# Side-chain substitutions in a nanobody directed at a Polaribacter DUF4258 protein

The target is a DUF4258 domain-containing protein from Polaribacter.

Target sequence: MLIKRIGYYLVGLSIGSVAVYFFWQKKDASFDYGMDARTLKTIRIRKRLFSEEAKIAMEKYNIDTLKISTILYTGDVDFGKGNPRQKPCAEYYVTGKKELENVNLIIKRCDSTATIEKVIVD

Starting nanobody, numbered sequentially along the chain: QVQLQESGGGLVQAGGSLRLSCKASGIILSNYVNTWYRQAPGKERELVALIKPSGSTSTVDSVKGRFTISRDNVQNTVYLEMNNLKPEDTAVYYCNAYDQLTKTEYWGQGTQVTVSS

This is the structural model for those sequences.
């Protein structure tokens, strides 16, 4: 009977630990996603422009404006890349998710405009 | 084996002209999106011009009106005709072939273009 009770405690501890780890990971992902979403919203609300280099890369890799918009809604901002504090216009590096995970954007955000400067496909 | 071989680079004075060639073996270039890139020392590689299987072309603004991309399907060769060259055009120029269906991509080794003032 003691071995069974110890087994139940160990199973409970294991399940609890997995749940805490999963929640902690999900909270960290949710926090990062929230910061990314705020930055991406500032980009989305601006007049959207495309550089000629970006347009040609989109043409080459068959990336339409719907895919660009999807990245700007659900993508990942890598704050370690780009120049987020650059003035007068910030520069952001944004990576797509899921089927767009190989698509990266370099975006110049100014007061009234957001320009997709480069589209990089890995 | 697939190979893209660039040629036609060299030293030229500002205002001069060069024609780059990219001859392919192992693939048929007209089935690919063909792109010229360039990379100046200490700078990132940049897209210059593109020609689609359809023959439709696109060129970046910095070289529009001066550079023309074309393809000879019989010779299996893509060209970049460069006119009114400027010192800022100095770079290694790379030929690229991309299959939009299979996502297969091939690169040449590059050819040096140097424009002196």

All structures and binding effects described here are predicted by computation, not measured.

## Trial 1: valine 33 to asparagine, serine 54 to aspartate

With valine 33 changed to asparagine and serine 54 to aspartate, predicted binding is stronger than for the starting nanobody. In CDR1, Val33 rests against target Lys60, whereas the amide of Asn33 hydrogen-bonds to that lysine's backbone. Position 54, in CDR2, makes no lasting contact in either form. Binder Thr35 and Arg45 gain hydrogen bonds to target Lys60 and Lys118, respectively, while Leu50 loses contact with target Lys60 and Ser58 loses its hydrogen bond to target Glu59.

Better polar pairing around the lysine is a plausible cause, but neither substitution is tested alone. Both enter the template, the best design so far, on which each trial builds.

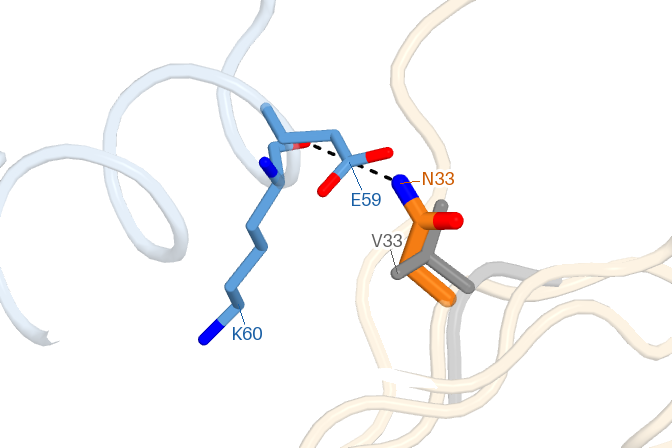
Valine 33 to asparagine near target Glu59 and Lys60, with the old side chain in gray, the new one in orange and target residues in blue. Here and below, any dashes link polar atoms that lie close in one sampled model; the description keeps to bonds found in a majority of the models.

## Trial 2: leucine 50 to phenylalanine

Consider leucine 50 to phenylalanine. Relative to the template, predicted affinity is greatly lowered. Leu50, in CDR2, lies against target Ile56 and Glu59, but the variant cannot be placed on the target reliably. The rigid ring may fit this space less well than leucine, which is retained.

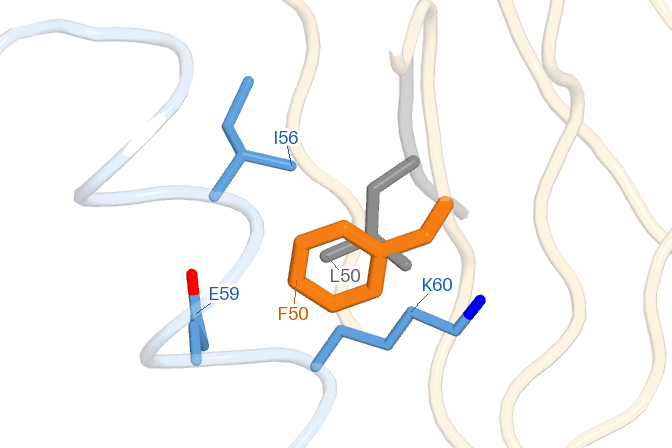
Leucine 50 to phenylalanine, with target Ile56, Glu59 and Lys60.

## Trial 3: tyrosine 98 to aspartate, glutamine 100 to serine

Changing tyrosine 98 to aspartate and glutamine 100 to serine sharply weakens predicted binding. In the template's CDR3, Tyr98 covers target Lys60 and Tyr61, and Gln100 hydrogen-bonds to the backbone of target Glu59 and Lys60. The variant has no dependable binding mode. The shorter side chains probably give up both surface and reach, although their separate costs are unknown. Neither is kept.

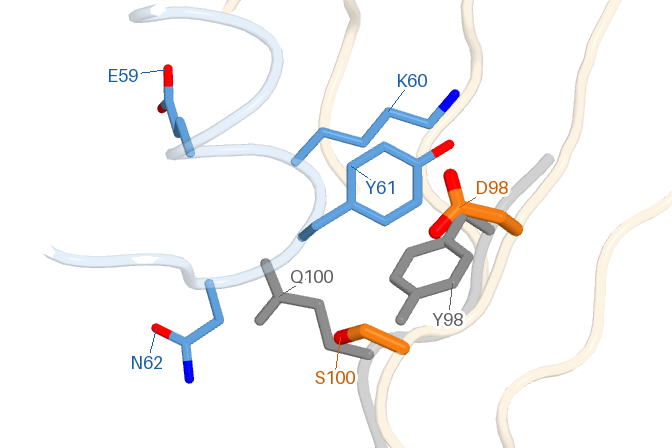
Tyrosine 98 to aspartate and glutamine 100 to serine, with target Glu59, Lys60, Tyr61 and Asn62.

## Trial 4: leucine 101 to arginine

The leucine 101 to arginine substitution seems to help predicted binding. Neither side chain at this CDR3 position engages the target consistently. Elsewhere, binder Asn33 and Leu50 come to rest against target Lys60, and Ser58 recovers its hydrogen bond to target Glu59. The benefit appears indirect, and the contacts do not show how it arises. Arg101 joins the template.

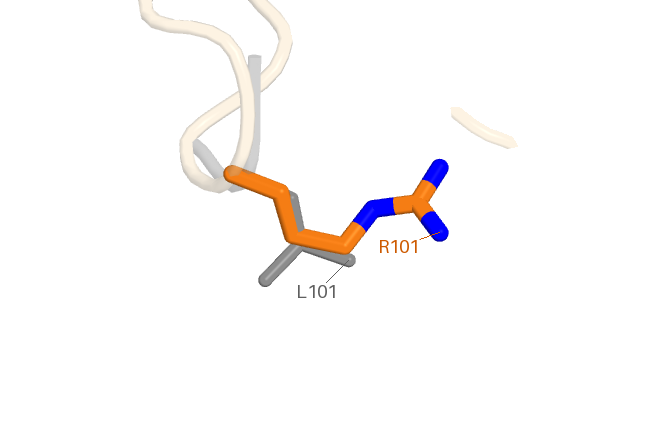
Leucine 101 to arginine, with no target residue near enough to draw.

## Trial 5: tyrosine 98 to glycine

The tyrosine 98 to glycine variant looks like a large step backward in predicted affinity. Glycine removes the whole side chain that lies against target Lys60 and Tyr61, and no reliable complex emerges. This single substitution shows that Tyr98 matters in its own right, probably for its ring surface, though glycine may also loosen the loop. The template is unchanged.

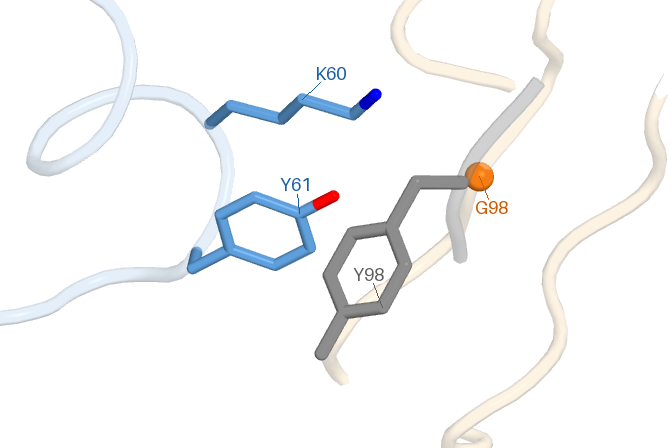
Tyrosine 98 to glycine, with target Lys60 and Tyr61.

## Trial 6: proline 53 to isoleucine, serine 58 to arginine

With proline 53 changed to isoleucine and serine 58 to arginine, modelled binding is about the same as for the template. Both sites are in CDR2, and position 53 stays off the interface. Arg58 keeps serine's contact with target Ile56 and replaces its hydrogen bond to target Glu59 with salt bridges to Glu52 and Glu59. Possibly offsetting this, binder Glu44 loses its salt bridge to target Lys118, and Asn33 and Leu50 lose some contact. The pair is not adopted.

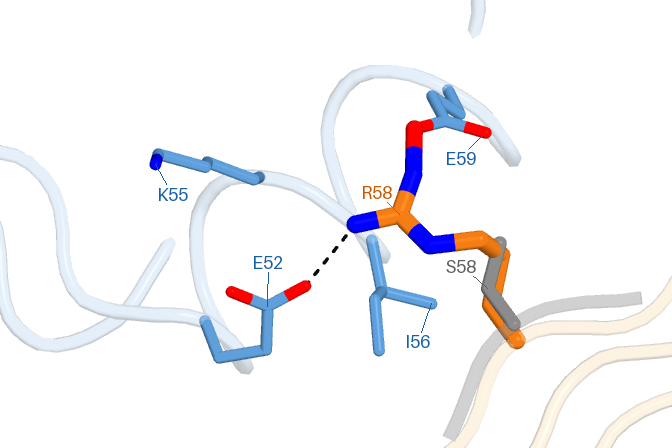
Serine 58 to arginine, with target Glu52, Lys55, Ile56 and Glu59.

## Trial 7: tyrosine 98 to leucine

Consider tyrosine 98 to leucine. Computed affinity falls below that of the template. Leu98 still touches target Lys60 and Tyr61, but binder Asn33 and Gln100 no longer lie against that lysine. A branched aliphatic group seems to replace the broad ring only in part, so Tyr98 stays.

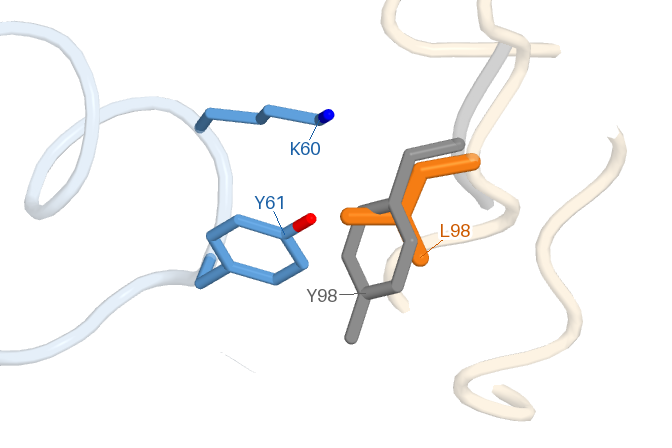
Tyrosine 98 to leucine, with target Lys60 and Tyr61.

## Trial 8: asparagine 96 to aspartate

Changing asparagine 96 to aspartate has essentially no effect on predicted binding. At this CDR3 position, a hydrogen bond to target Lys60 becomes a salt bridge, while binder Thr35 loses its own hydrogen bond to the lysine. The similarly shaped side chain may simply redistribute bonding around an already well-partnered amino group. Asn96 is retained.

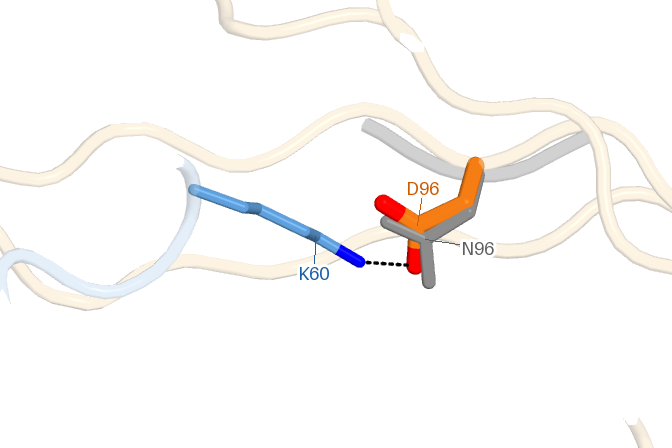
Asparagine 96 to aspartate, with target Lys60.

## Trial 9: asparagine 33 to tyrosine, tyrosine 98 to arginine

Substituting tyrosine for asparagine 33 and arginine for tyrosine 98 seems to hurt predicted binding badly. Tyr33 touches target Lys60 but lacks asparagine's hydrogen bond to its backbone. Arg98 supplies such a bond and still contacts target Lys60 and Tyr61, yet it brings positive charge close to the lysine. Binder Glu44 and Arg45 also lose their bonds to target Lys118. Crowding or repulsion could be responsible, and both substitutions are discarded.

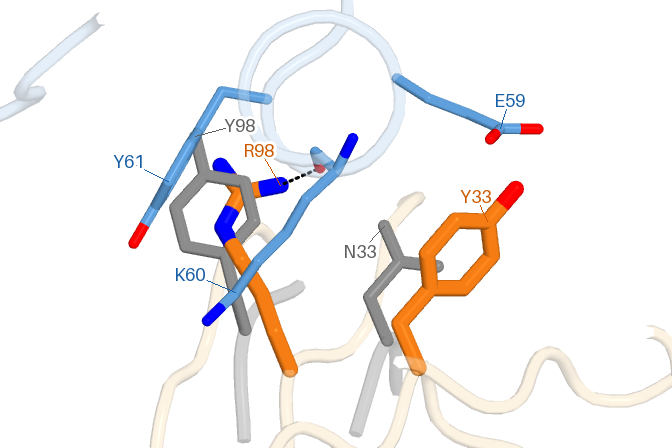
Asparagine 33 to tyrosine and tyrosine 98 to arginine, with target Glu59, Lys60 and Tyr61.

## Trial 10: tyrosine 98 to phenylalanine, glutamine 100 to phenylalanine

The variant with phenylalanine replacing both tyrosine 98 and glutamine 100 looks like a major setback in modelled binding. Phe98 preserves the ring contacts with target Lys60 and Tyr61. Phe100 lies against target Tyr61 and Asn62, but cannot reproduce glutamine's hydrogen bonds to the backbone of Glu59 and Lys60. Binder Arg45 and Glu105 also lose contacts. The missing amide is a likely cause, although the loss of the tyrosine hydroxyl may contribute. The template stands.

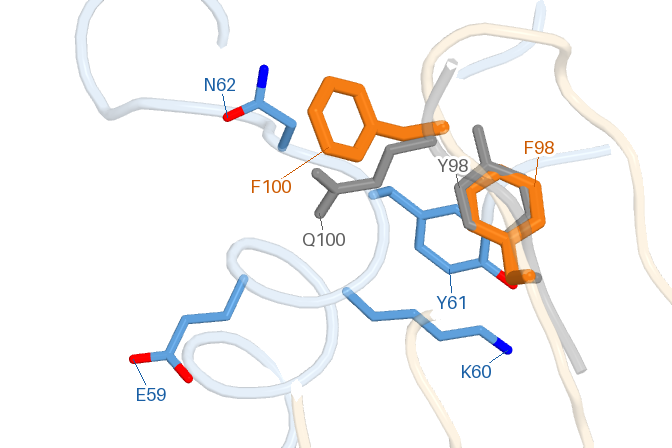
Tyrosine 98 and glutamine 100 each to phenylalanine, with target Glu59, Lys60, Tyr61 and Asn62.

## Trial 11: asparagine 96 to glutamine

With asparagine 96 changed to glutamine, predicted binding is far weaker than for the template. Asn96 hydrogen-bonds to target Lys60, whereas the same amide on a longer chain leaves the binder's placement uncertain. Since aspartate is tolerated, length appears to matter more than charge here. Asn96 remains.

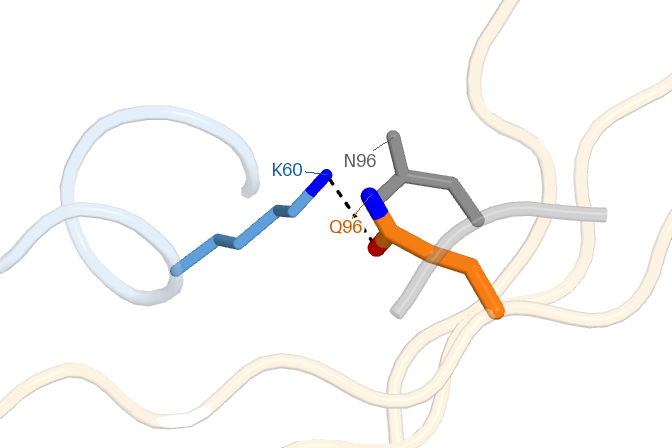
Asparagine 96 to glutamine, with target Lys60.

## Trial 12: threonine 59 to leucine

Consider threonine 59 to leucine. Predicted affinity is neither appreciably raised nor lowered. Both side chains at this CDR2 position only graze target Glu52 and Ile56, so the added hydrophobic surface probably has little to bury. The substitution is not carried forward.

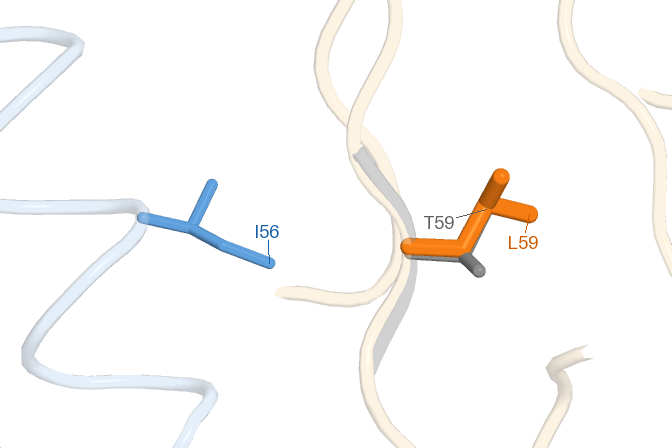
Threonine 59 to leucine, with target Ile56.

## Trial 13: serine 58 to arginine, lysine 103 to leucine

Changing serine 58 to arginine and lysine 103 to leucine leaves computed binding about level with the template. Arg58 keeps the contact with target Ile56 and turns the hydrogen bond to target Glu59 into a salt bridge. Position 103, in CDR3, has no steady partner either way. As in trial 6, binder Asn33, Glu44 and Leu50 lose contacts, which may cancel any gain. Neither substitution is kept.

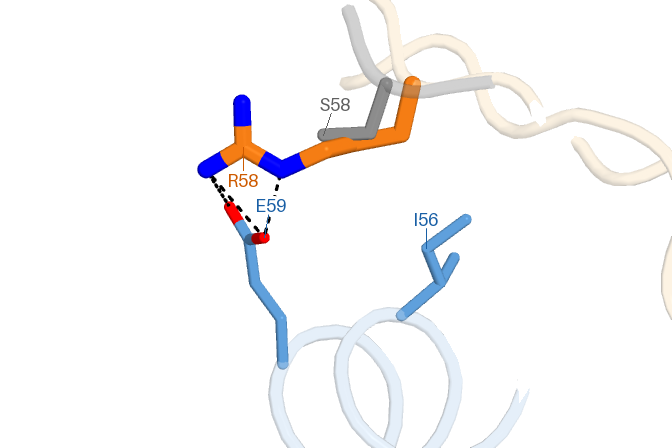
Serine 58 to arginine, with target Ile56 and Glu59.

## Trial 14: leucine 50 to glycine, lysine 52 to arginine

The combination of leucine 50 to glycine and lysine 52 to arginine seems to hurt predicted binding severely. Leu50 spans target Ile56, Glu59 and Lys60, whereas Gly50 only brushes Ile56. Arg52, also in CDR2, preserves lysine's salt bridge to target Glu59. The nanobody shifts on the target, and its Asn33, Thr35 and Glu44 lose contacts. The gap at position 50 is the likelier cause, though it is not isolated. The template is unchanged.

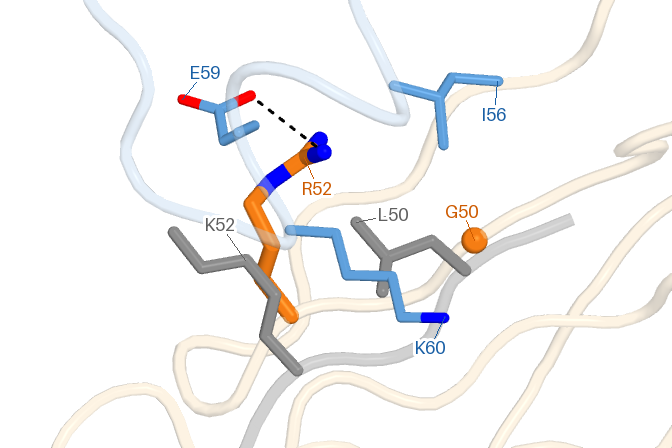
Leucine 50 to glycine and lysine 52 to arginine, with target Ile56, Glu59 and Lys60.

## Trial 15: leucine 29 to phenylalanine, serine 58 to arginine

The variant combining leucine 29 to phenylalanine with serine 58 to arginine looks like an improvement in predicted affinity. Position 29, in CDR1, makes no sustained contact before or after. Arg58 forms salt bridges with target Glu52 and Glu59 and lies along Ile56 and Glu59. Binder Leu50 loses touch with target Glu59, but this time Asn33 and Glu44 keep their contacts.

Arginine suits this acidic patch, yet it brings no net predicted gain in trials 6 and 13. Phe29 may therefore contribute indirectly, or the earlier partner substitutions may mask a benefit. Both Phe29 and Arg58 enter the template.

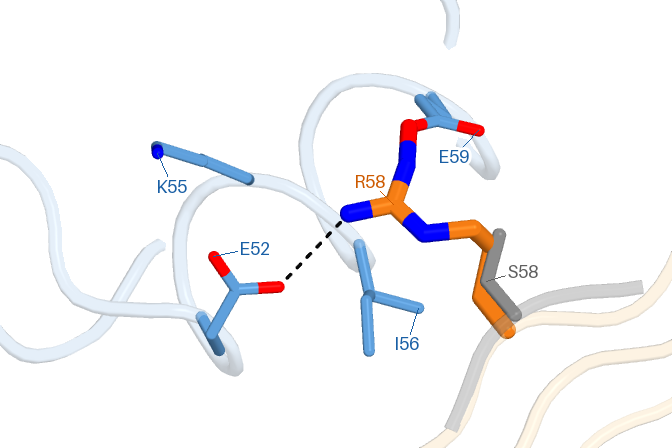
Serine 58 to arginine, with target Glu52, Lys55, Ile56 and Glu59.

## Trial 16: proline 53 to arginine, lysine 103 to leucine

With proline 53 changed to arginine and lysine 103 to leucine, modelled binding is weaker than for the template. Neither position holds a target contact in either form, although binder Asn33 no longer rests against target Lys60. The contacts do little to explain the decline, and the pair is dropped.

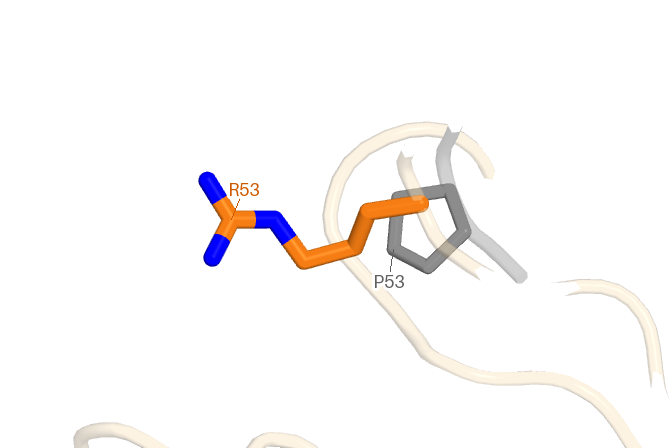
Proline 53 to arginine, with no target residue within drawing range.

## Trial 17: leucine 50 to phenylalanine

Consider leucine 50 to phenylalanine in the updated template. Predicted affinity is lowered, though less steeply than in trial 2. Phe50 keeps leucine's contacts with target Ile56 and Lys60 and also reaches Glu59. However, binder Asn33 loses its hold on target Lys60, and Thr35 no longer lies against it. The ring apparently gains contact at its neighbors' expense, so Leu50 stays.

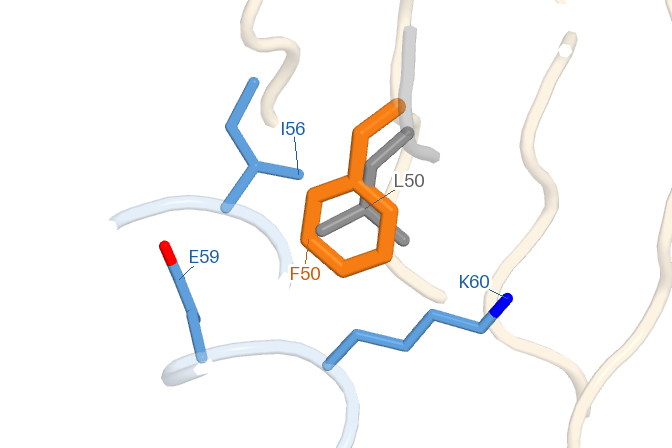
Leucine 50 to phenylalanine, with target Ile56, Glu59 and Lys60.

## Trial 18: isoleucine 28 to leucine, aspartate 99 to serine

Changing isoleucine 28 to leucine and aspartate 99 to serine has no appreciable effect on predicted binding. Neither the CDR1 site nor the CDR3 site engages the target steadily, before or after, which is consistent with this result. The substitutions are not adopted.

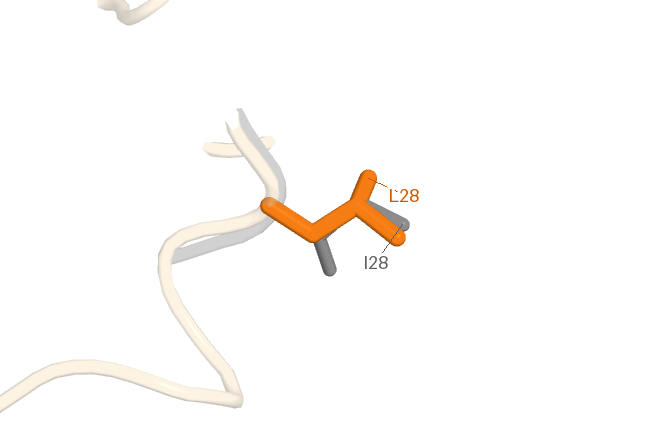
Isoleucine 28 to leucine, with no target residue close enough to show.

## The resulting design and what the target favors

The best design is the template from trial 15, which carries Phe29, Asn33, Asp54, Arg58 and Arg101. Its interface is modelled with confidence, and its predicted binding is far stronger than that of the starting nanobody.

Final sequence: QVQLQESGGGLVQAGGSLRLSCKASGIIFSNYNNTWYRQAPGKERELVALIKPDGSTRTVDSVKGRFTISRDNVQNTVYLEMNNLKPEDTAVYYCNAYDQRTKTEYWGQGTQVTVSS

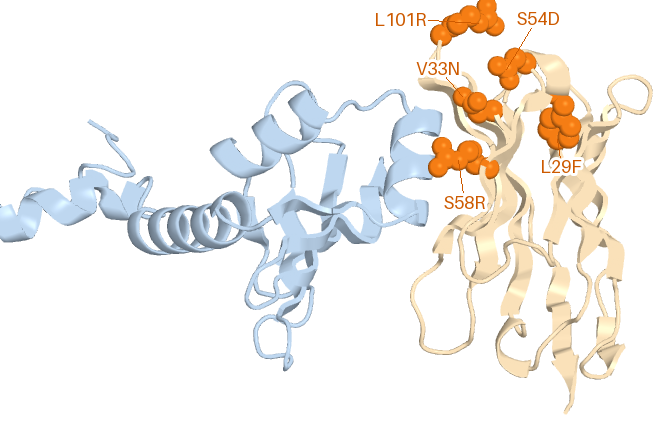
The final complex, with the target in pale blue, the binder in pale orange and side chains that differ from the start as orange spheres.

The predictions favor a binder that surrounds target Lys60 on the helix running from Glu52 to Tyr61. Binder Thr35, Tyr37 and Asn96 hydrogen-bond to this lysine, Glu105 pairs with its charge, and the amides of Asn33 and Gln100 bind the target backbone there. Position 96 needs a short polar side chain, either asparagine or aspartate. Tyrosine is preferred at 98, against target Lys60 and Tyr61, and leucine at 50, against target Ile56 and Lys60.

Along the same helix, the models favor basic side chains at binder positions 52 and 58 facing target Glu59, with Arg58 also reaching target Glu52. Framework Leu47 covers target Glu53, Ile56 and Ala57, while Glu44 and the Arg45 backbone hold target Lys118. These framework positions are untested, as are binder Glu46 and Asp61, which sit near like charges on the target. Positions away from the interface can also matter, as Arg101 shows.

The predictions argue against lengthening residue 96, trading Tyr98 for a smaller side chain or putting a ring at 50. Removing the Leu50 side chain, or the amides at 33 and 100, also looks unfavorable, although those changes are tested only in pairs. An added salt bridge or contact is no guarantee of a predicted gain, especially when it disturbs the existing network around target Lys60.